# Antibody contacts with a bacterial cupin domain

The target is a bacterial Cupin type-2 domain-containing protein.

Target sequence: MKVLTLADFQQFSSEKMKKNNLFQTPRFFCDIYCFEPGQEQKGHIHGEQDKVYIVLEGEGTFQVGSEKQVLRPGQGTMAPAGDEHGVKNHTQQRLKVLVFVAPNQA

Starting antibody Fv, with heavy (HC) and light (LC) chains each numbered sequentially: VH: EVHLLESGGNLVQPGGSLRLSCAASGFEFSRHAMSWVRQAPGKGLEWVSGVSRSGKYIDYADAVKGRFTITRDNSKNTLYLQMNSLRAEDTAIYYCAKIRIRDNIIAIDSWGQGTLVTVSS VL: DIQMTQSPSSLSASVGDRVTITCQASQDNGYEVAWYQQKPGKAPELRIYDDDKLHTGVPSRFSGSGSGTDFTFTISSLQPEDIATYYCQQNSGRRLTFGPGTKVDIK

Predicted complex (target, then binder):
Amino acid sequence: MKVLTLADFQQFSSEKMKKNNLFQTPRFFCDIYCFEPGQEQKGHIHGEQDKVYIVLEGEGTFQVGSEKQVLRPGQGTMAPAGDEHGVKNHTQQRLKVLVFVAPNQA
Amino acid sequence: EVHLLESGGNLVQPGGSLRLSCAASGFEFSRHAMSWVRQAPGKGLEWVSGVSRSGKYIDYADAVKGRFTITRDNSKNTLYLQMNSLRAEDTAIYYCAKIRIRDNIIAIDSWGQGTLVTVSS
Amino acid sequence: DIQMTQSPSSLSASVGDRVTITCQASQDNGYEVAWYQQKPGKAPELRIYDDDKLHTGVPSRFSGSGSGTDFTFTISSLQPEDIATYYCQQNSGRRLTFGPGTKVDIK
Repeated sequence: MKVLTLADFQQFSSEKMKKNNLFQTPRFFCDIYCFEPGQEQKGHIHGEQDKVYIVLEGEGTFQVGSEKQVLRPGQGTMAPAGDEHGVKNHTQQRLKVLVFVAPNQA
Repeated sequence: EVHLLESGGNLVQPGGSLRLSCAASGFEFSRHAMSWVRQAPGKGLEWVSGVSRSGKYIDYADAVKGRFTITRDNSKNTLYLQMNSLRAEDTAIYYCAKIRIRDNIIAIDSWGQGTLVTVSS
Repeated sequence: DIQMTQSPSSLSASVGDRVTITCQASQDNGYEVAWYQQKPGKAPELRIYDDDKLHTGVPSRFSGSGSGTDFTFTISSLQPEDIATYYCQQNSGRRLTFGPGTKVDIK
């Protein structure tokens, strides 16, 4: 049984948002995304993957398709395959987001 | 061990056709997007075409659109490139490329040895 | 489509020198950069992905950095086996774009 502590996977970078891998198999991956204030992952599309976002700390602006909403800790959303999606830390506090993507292509 | 073996490169006249094949082994082919990348003699790398793991999503470089067709057969672990209406500028080594997509990150984590296509009158 | 440039187009350096190659995208599309090494007469090989992550088995003397439109590939101590042409690569959606390449030689 692989056990990890989330606090060990929460690295930030001053240059850009950071993706900290927790688990990865051929069928999925799971990361924590860490955003300093103003950092973002610009809108992009996955043709054959669904992507789940769950906010762990802070708050951010999430895009799924043509919709944008602010999400806070304990809230989440999903970008289905084919929908454009992105995240911006619009705040002056750090943002941490649990991310799950399935299926994996690795 | 990942292995990609291209075949089908040949000398052909302008306007002719060729079909390239790439035999894949050492990984679960049906779970990976694939691409063709070419390199003209003494020149840099040029992406040609890509196909998603299911075959549903296909893209072509503008230079080959309408002339080249990428396909895959997941039951045979084989990638294909049908090249029609060949031109002198299509002369290149053609590489089979295994795509690694993780989130918005796309890289080529394995390359074949390449197969030479020469288009000459 | 994204256009990629690389600088310099070629360089010569001594064994042990620090070598730096830069790559510039025509716009910031939010996608990451990968770096490939192609030795003479061989297929390219992945060295760096996601701007700064080493591919499995790549020596630690290789590194990458950068964000936005400006990306850097560094060999901290050039070795004879590092003679190659180096390419950066970015994607726009599912379409890939390579830089023109930087040829690295030993003095």

All structures and binding effects described here were predicted by computation, and none should be taken as an experimental result.

## HC CDR3 and the light chain loops

Candidate 1 combined HC Asp103Glu with LC Tyr31Trp, and the predicted effect was negative. HC Asp103 had formed salt bridges with target Lys19 and Lys51 and hydrogen bonds with Tyr33, Gln41, His44 and His46, while LC Tyr31 had rested against target His44. No reliable pose emerged, so either larger side chain could have been responsible.

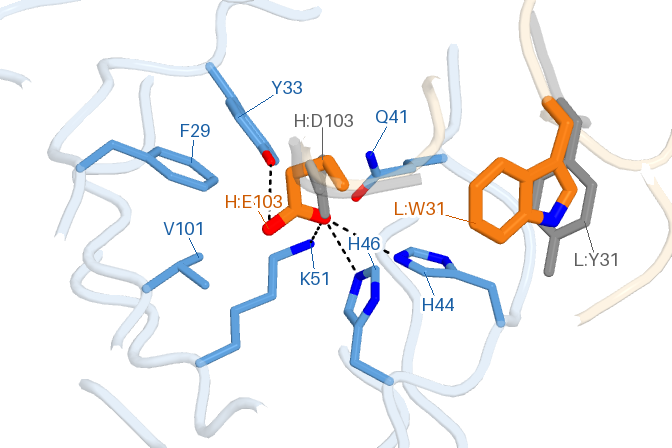
HC Asp103Glu and LC Tyr31Trp near target Tyr33, Gln41, His44, His46 and Lys51, with old side chains gray, new ones orange and target residues blue. Only one of the repeated predictions is pictured each time, with dashes for its possible hydrogen bonds; the text goes by what most predictions agree on, which may be fewer bonds.

Candidate 2, HC Asn104Asp, left computed binding about level. The aspartate kept the contacts with target Gln41 and His44 and turned a hydrogen bond to Lys19 into a salt bridge. A charge pair must repay the cost of shedding water, which may explain why it brought no gain.

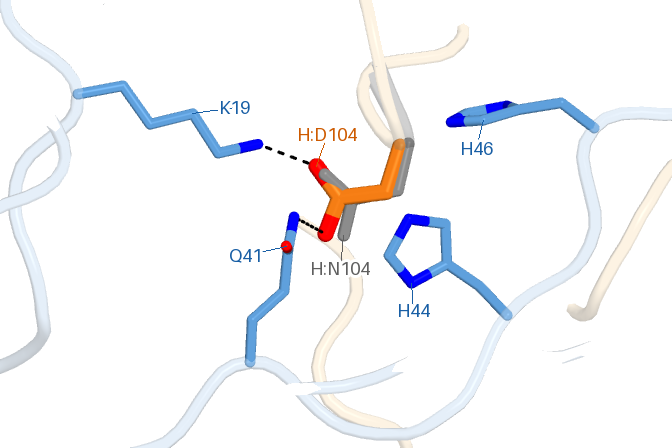
HC Asn104Asp with target Lys19, Gln41, His44 and His46.

Computed binding went down sharply with candidate 3, HC Asp103Lys. The complex could not be modelled with confidence, but a positive side chain would presumably be repelled by target Lys19 and Lys51, the aspartate's former partners.

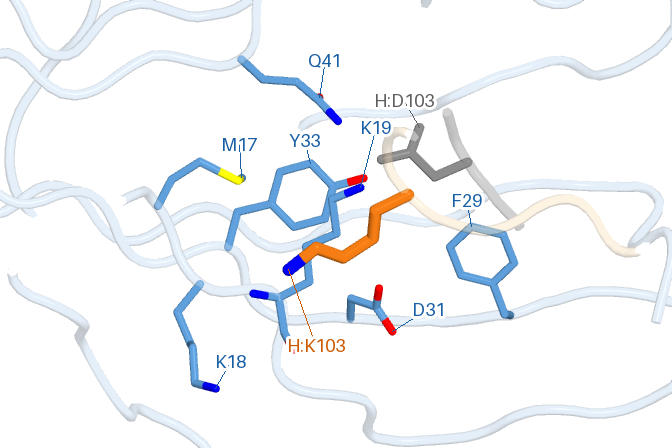
HC Asp103Lys, overlaid on the earlier pose, near target Lys19, Asp31, Tyr33 and Gln41.

Candidate 4, LC Ser92Tyr, came out roughly even in the prediction. Neither side chain at this CDR3 position made lasting contact with the target, so the ring apparently had nothing to reach.

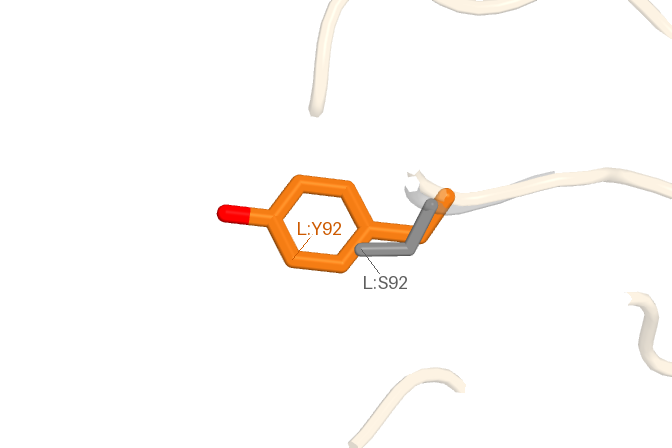
LC Ser92Tyr, with no target residue near enough to draw.

## The CDR1 loops and their neighbours

For candidate 5, HC His32Asn, the predicted effect was neutral. Histidine had hydrogen-bonded to the backbone of target Gln105 and leaned on Ala106. Asparagine bonded to the Ala106 backbone instead, seemingly a fair exchange.

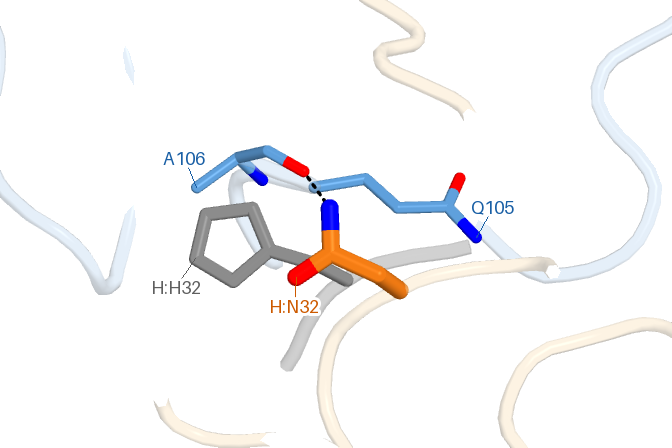
HC His32Asn beside target Gln105 and Ala106.

Candidate 6, LC Asp28Glu, was predicted to strengthen binding and became the running best. Aspartate had only grazed target Lys42, whereas glutamate lay against it and formed a salt bridge, probably thanks to its extra methylene. LC Asp50 also gained a salt bridge with target Lys16, although hydrogen bonds from HC His32 to target Gln105 and from HC Asp103 to target His44 disappeared.

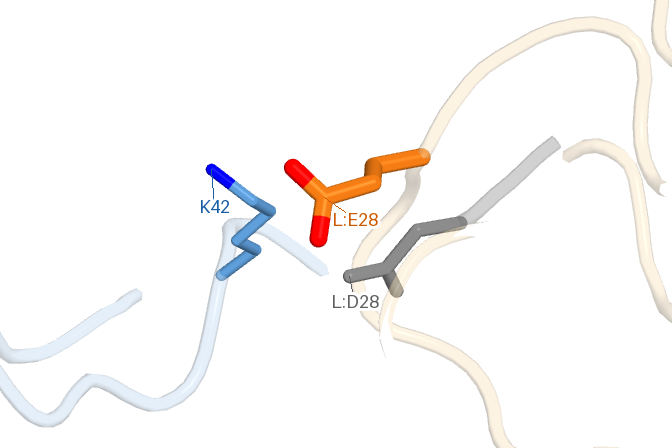
LC Asp28Glu beside target Lys42.

Candidate 7 paired HC Arg31Lys with HC Arg102Gln and came out far behind in the prediction. HC Arg31 had hydrogen-bonded to the backbone of target Pro26. HC Arg102 had bonded to target Gln24, touched Phe29 and Ala106, and formed a salt bridge with target Asp31. Losing that charge pair was a plausible cause, but no dependable pose was found and the swaps were not separated.

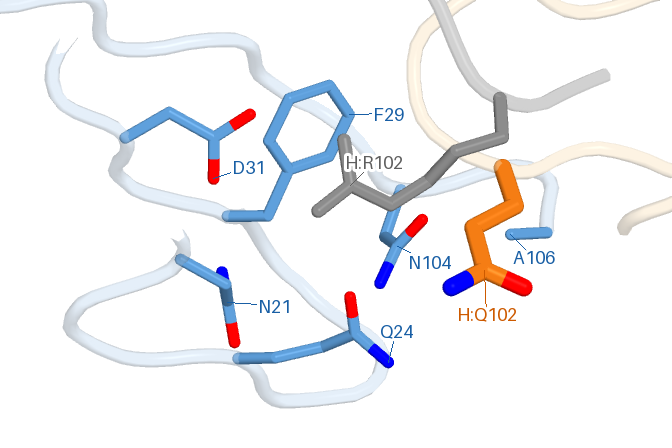
HC Arg102Gln, overlaid on the earlier pose, near target Asn21, Gln24, Phe29 and Asp31.

With HC Arg53Tyr and LC Asn29Glu in candidate 8, computed binding went up, and both swaps entered the running best. In CDR2, HC Arg53 had formed a salt bridge with target Glu48 and touched Gln105. Tyrosine instead lay against Glu48 and Ala106, with a hydrogen bond between its backbone and that of Ala106. LC position 29 went from brushing target Lys42 to having no stable contact. The contacts pointed to the tyrosine, though this pair alone could not settle the credit.

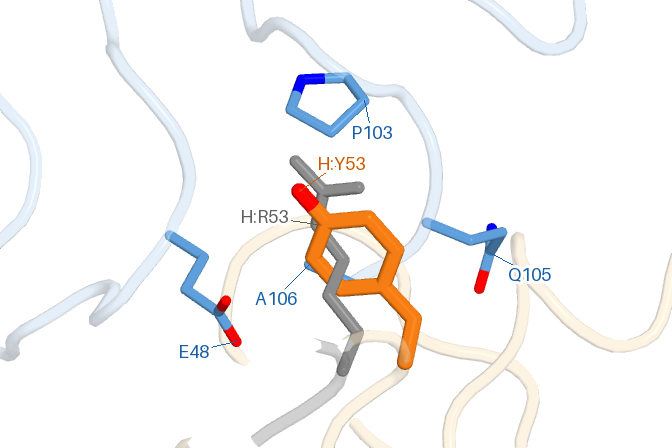
HC Arg53Tyr among target Glu48, Pro103, Gln105 and Ala106.

## Along HC CDR3

Candidate 9 tried HC Asn104Asp on the new running best, and the predicted effect was strongly negative. Locally it resembled candidate 2, with a salt bridge to target Lys19 and continued contact with Gln41 and His44. This time, however, HC Tyr53 lost its hold on target Ala106. The swap's cost seemed to depend on the surrounding design, since its own contacts did not explain the drop.

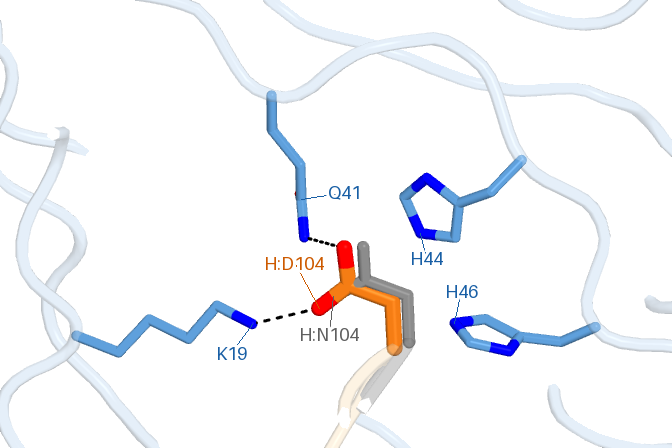
HC Asn104Asp in the later design, with target Lys19, Gln41, His44 and His46.

Candidate 10, HC Asp103His, was predicted to weaken binding greatly. The pose shifted, and histidine settled against target Lys19, Asn21 and Asp31, abandoning Tyr33, Gln41, His46 and Lys51. A bulky, mostly neutral ring apparently could not stand in for the small carboxylate.

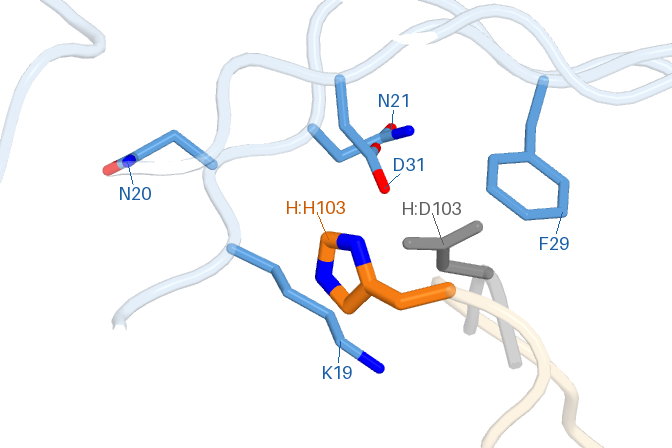
HC Asp103His near target Lys19, Asn21 and Asp31, with the old binder overlaid on the new pose.

Candidate 11 brought together HC Ile101Ser and LC Tyr31Asp. It came out ahead in the prediction and took over as the running best. Serine kept isoleucine's backbone hydrogen bond to target Gln105 and added one through its hydroxyl. LC position 31 still bonded through its backbone to target Lys16, as LC Gly66 now did too, while HC Asp103 lost its salt bridge with target Lys19. The hydroxyl or the new negative charge near Lys16 might have helped, but neither was tested alone.

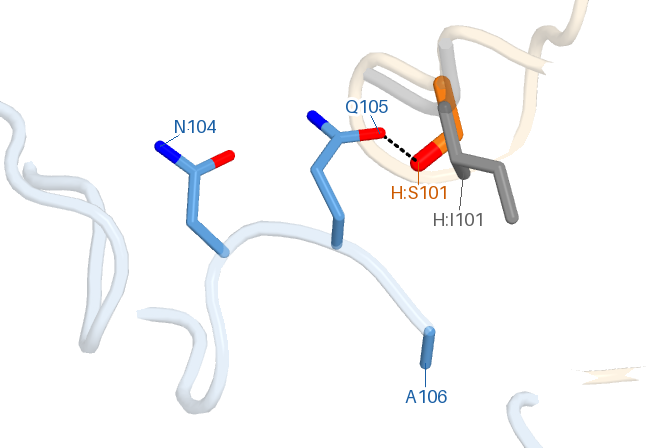
HC Ile101Ser beside target Asn104, Gln105 and Ala106.

Computed binding hardly moved in candidate 12, HC Ser101Ala with LC Asp51Glu. Alanine retained only the backbone bond to target Gln105. The glutamate preserved the salt bridge with target Lys16 and lay against that residue, but also approached the like-charged Glu15. Either the serine hydroxyl mattered little or other changes offset its loss.

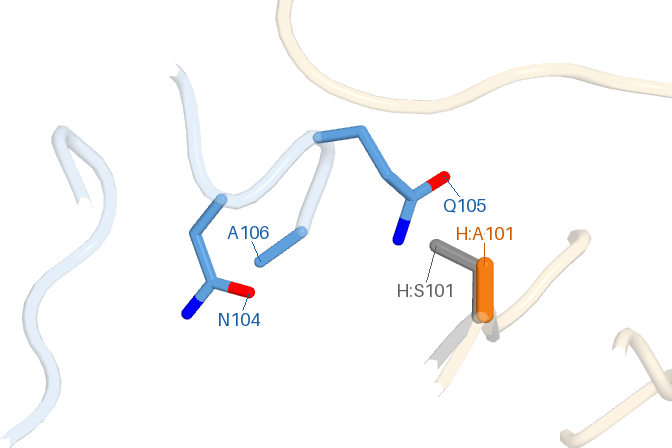
HC Ser101Ala beside target Asn104, Gln105 and Ala106.

Candidate 13, HC Lys56His with HC Arg102His, had a large negative predicted effect. HC Lys56 had rested on target Glu48, and HC Arg102 had hydrogen-bonded with target Lys19 while pairing with target Asp31. No trustworthy pose was obtained. As in candidate 7, the loss of this arginine was suspect, but a second swap clouded the inference.

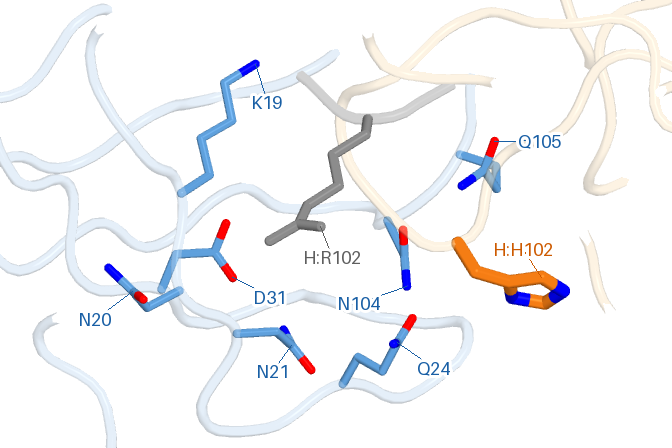
HC Arg102His, overlaid on the earlier pose, near target Lys19, Asn21, Gln24 and Asp31.

## HC CDR2 and the adjoining loops

Candidate 14, HC Tyr53Leu, fell well behind in the prediction. Leucine still touched target Glu48 and Ala106, but its backbone bonded to Glu48 in place of Ala106, and HC Lys56 lost contact with target Glu48. Hydrophobic bulk alone did not appear to reproduce the tyrosine's fit.

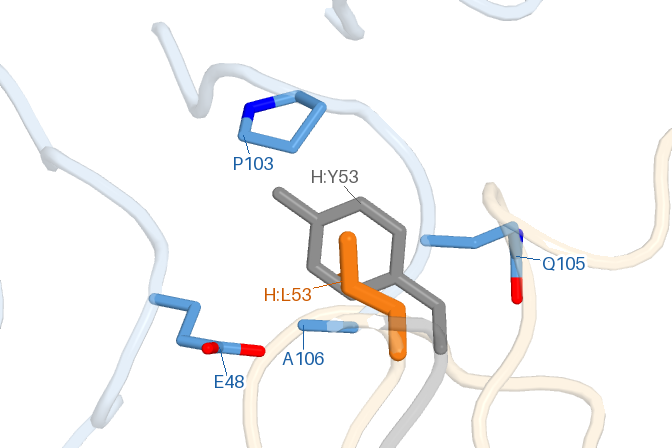
HC Tyr53Leu among target Glu48, Pro103, Gln105 and Ala106.

HC Arg31Lys and HC Tyr53Trp, together candidate 15, were predicted to weaken binding severely. The arginine had lain against target Pro26, near the like-charged Arg27, and the tyrosine had spanned target Glu48 and Ala106. Tryptophan may have been too large, but the pose was uncertain and the lysine could also have contributed.

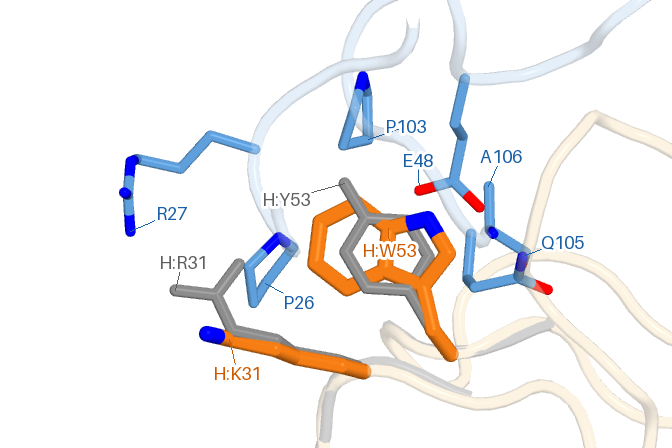
HC Tyr53Trp and HC Arg31Lys, overlaid on the earlier pose, near target Pro26, Arg27, Glu48 and Ala106.

Candidate 16 combined HC Tyr53Arg with LC Asp31Thr, and computed binding went down steeply. The restored arginine regained its salt bridge with target Glu48 but gave up Ala106. Threonine made no lasting target contact, losing the backbone bond to Lys16. Either loss could have mattered.

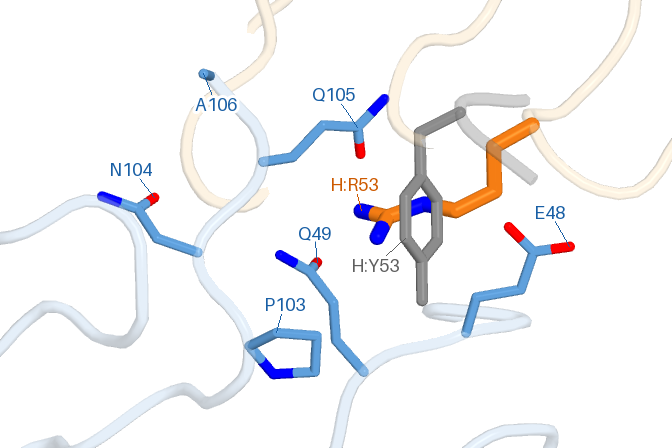
HC Tyr53Arg near target Glu48, Gln105 and Ala106.

The predicted effect of candidate 17, HC Tyr53Met, was heavily negative. Methionine touched target Glu48 and bonded to it through the backbone, but no longer reached Ala106. Together with the leucine result, this suggested that the flat tyrosine ring helped position the loop for its backbone bond to Ala106.

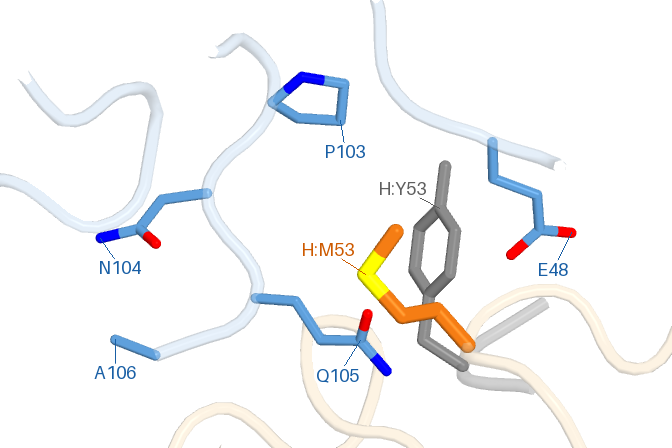
HC Tyr53Met near target Glu48, Gln105 and Ala106.

Candidate 18, HC Asp103Glu alone, came out far behind in the prediction. Glutamate kept the links to target Tyr33, Gln41 and Lys51 and added a salt bridge with Lys19. However, it approached the negative target Asp31 and touched His46 without hydrogen-bonding to it, while HC Tyr53 lost its backbone bond to target Ala106. With the charge unchanged, the extra length was the likely problem.

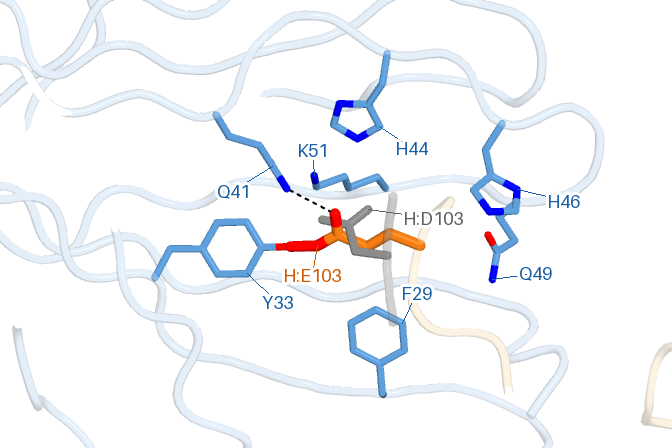
HC Asp103Glu among target Phe29, Tyr33, Gln41, His46 and Lys51.

## The interface as a whole

Candidate 11 was the overall best, carrying HC Arg53Tyr, HC Ile101Ser, LC Asp28Glu, LC Asn29Glu and LC Tyr31Asp. Its interface was modelled with confidence, and its predicted binding was far stronger than that of the starting design.

Final sequence: VH: EVHLLESGGNLVQPGGSLRLSCAASGFEFSRHAMSWVRQAPGKGLEWVSGVSYSGKYIDYADAVKGRFTITRDNSKNTLYLQMNSLRAEDTAIYYCAKIRSRDNIIAIDSWGQGTLVTVSS VL: DIQMTQSPSSLSASVGDRVTITCQASQEEGDEVAWYQQKPGKAPELRIYDDDKLHTGVPSRFSGSGSGTDFTFTISSLQPEDIATYYCQQNSGRRLTFGPGTKVDIK

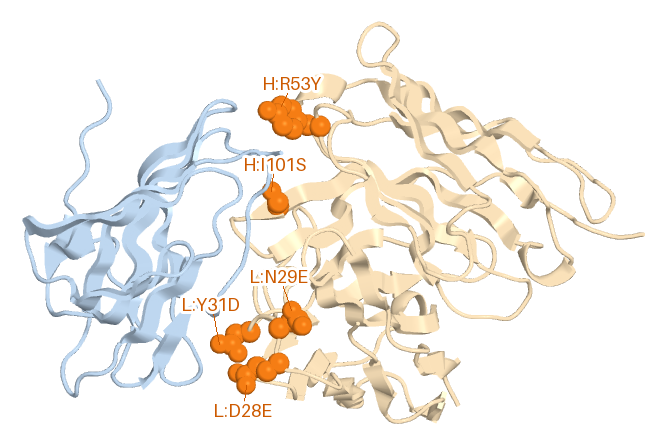
The final complex, with the target pale blue, the binder pale orange and side chains that differ from the start as orange spheres.

In HC CDR3, the predictions favored a short acid, Asp103, facing target Tyr33, Gln41, His46 and Lys51. They favored neutral HC Asn104 beside it and, on evidence from paired swaps only, HC Arg102 opposite target Asp31. HC position 101 accepted a small serine or alanine whose backbone bonded to target Gln105.

In HC CDR2, they favored Tyr53 spanning target Glu48 and Ala106, with HC Ser52 and Ser54, both untested, hydrogen-bonding to Glu48. On the light chain they leaned toward acidic residues near target Lys16 and Lys42, although the salt bridge from LC Glu28 did not persist in the final model.

The swaps to avoid, by these predictions, were longer, bulkier or positive residues at HC 103, aliphatic replacements for HC Tyr53, and aspartate at HC 104 in the later design. An added salt bridge did not reliably improve computed binding, so each charge had to be judged together with its fit.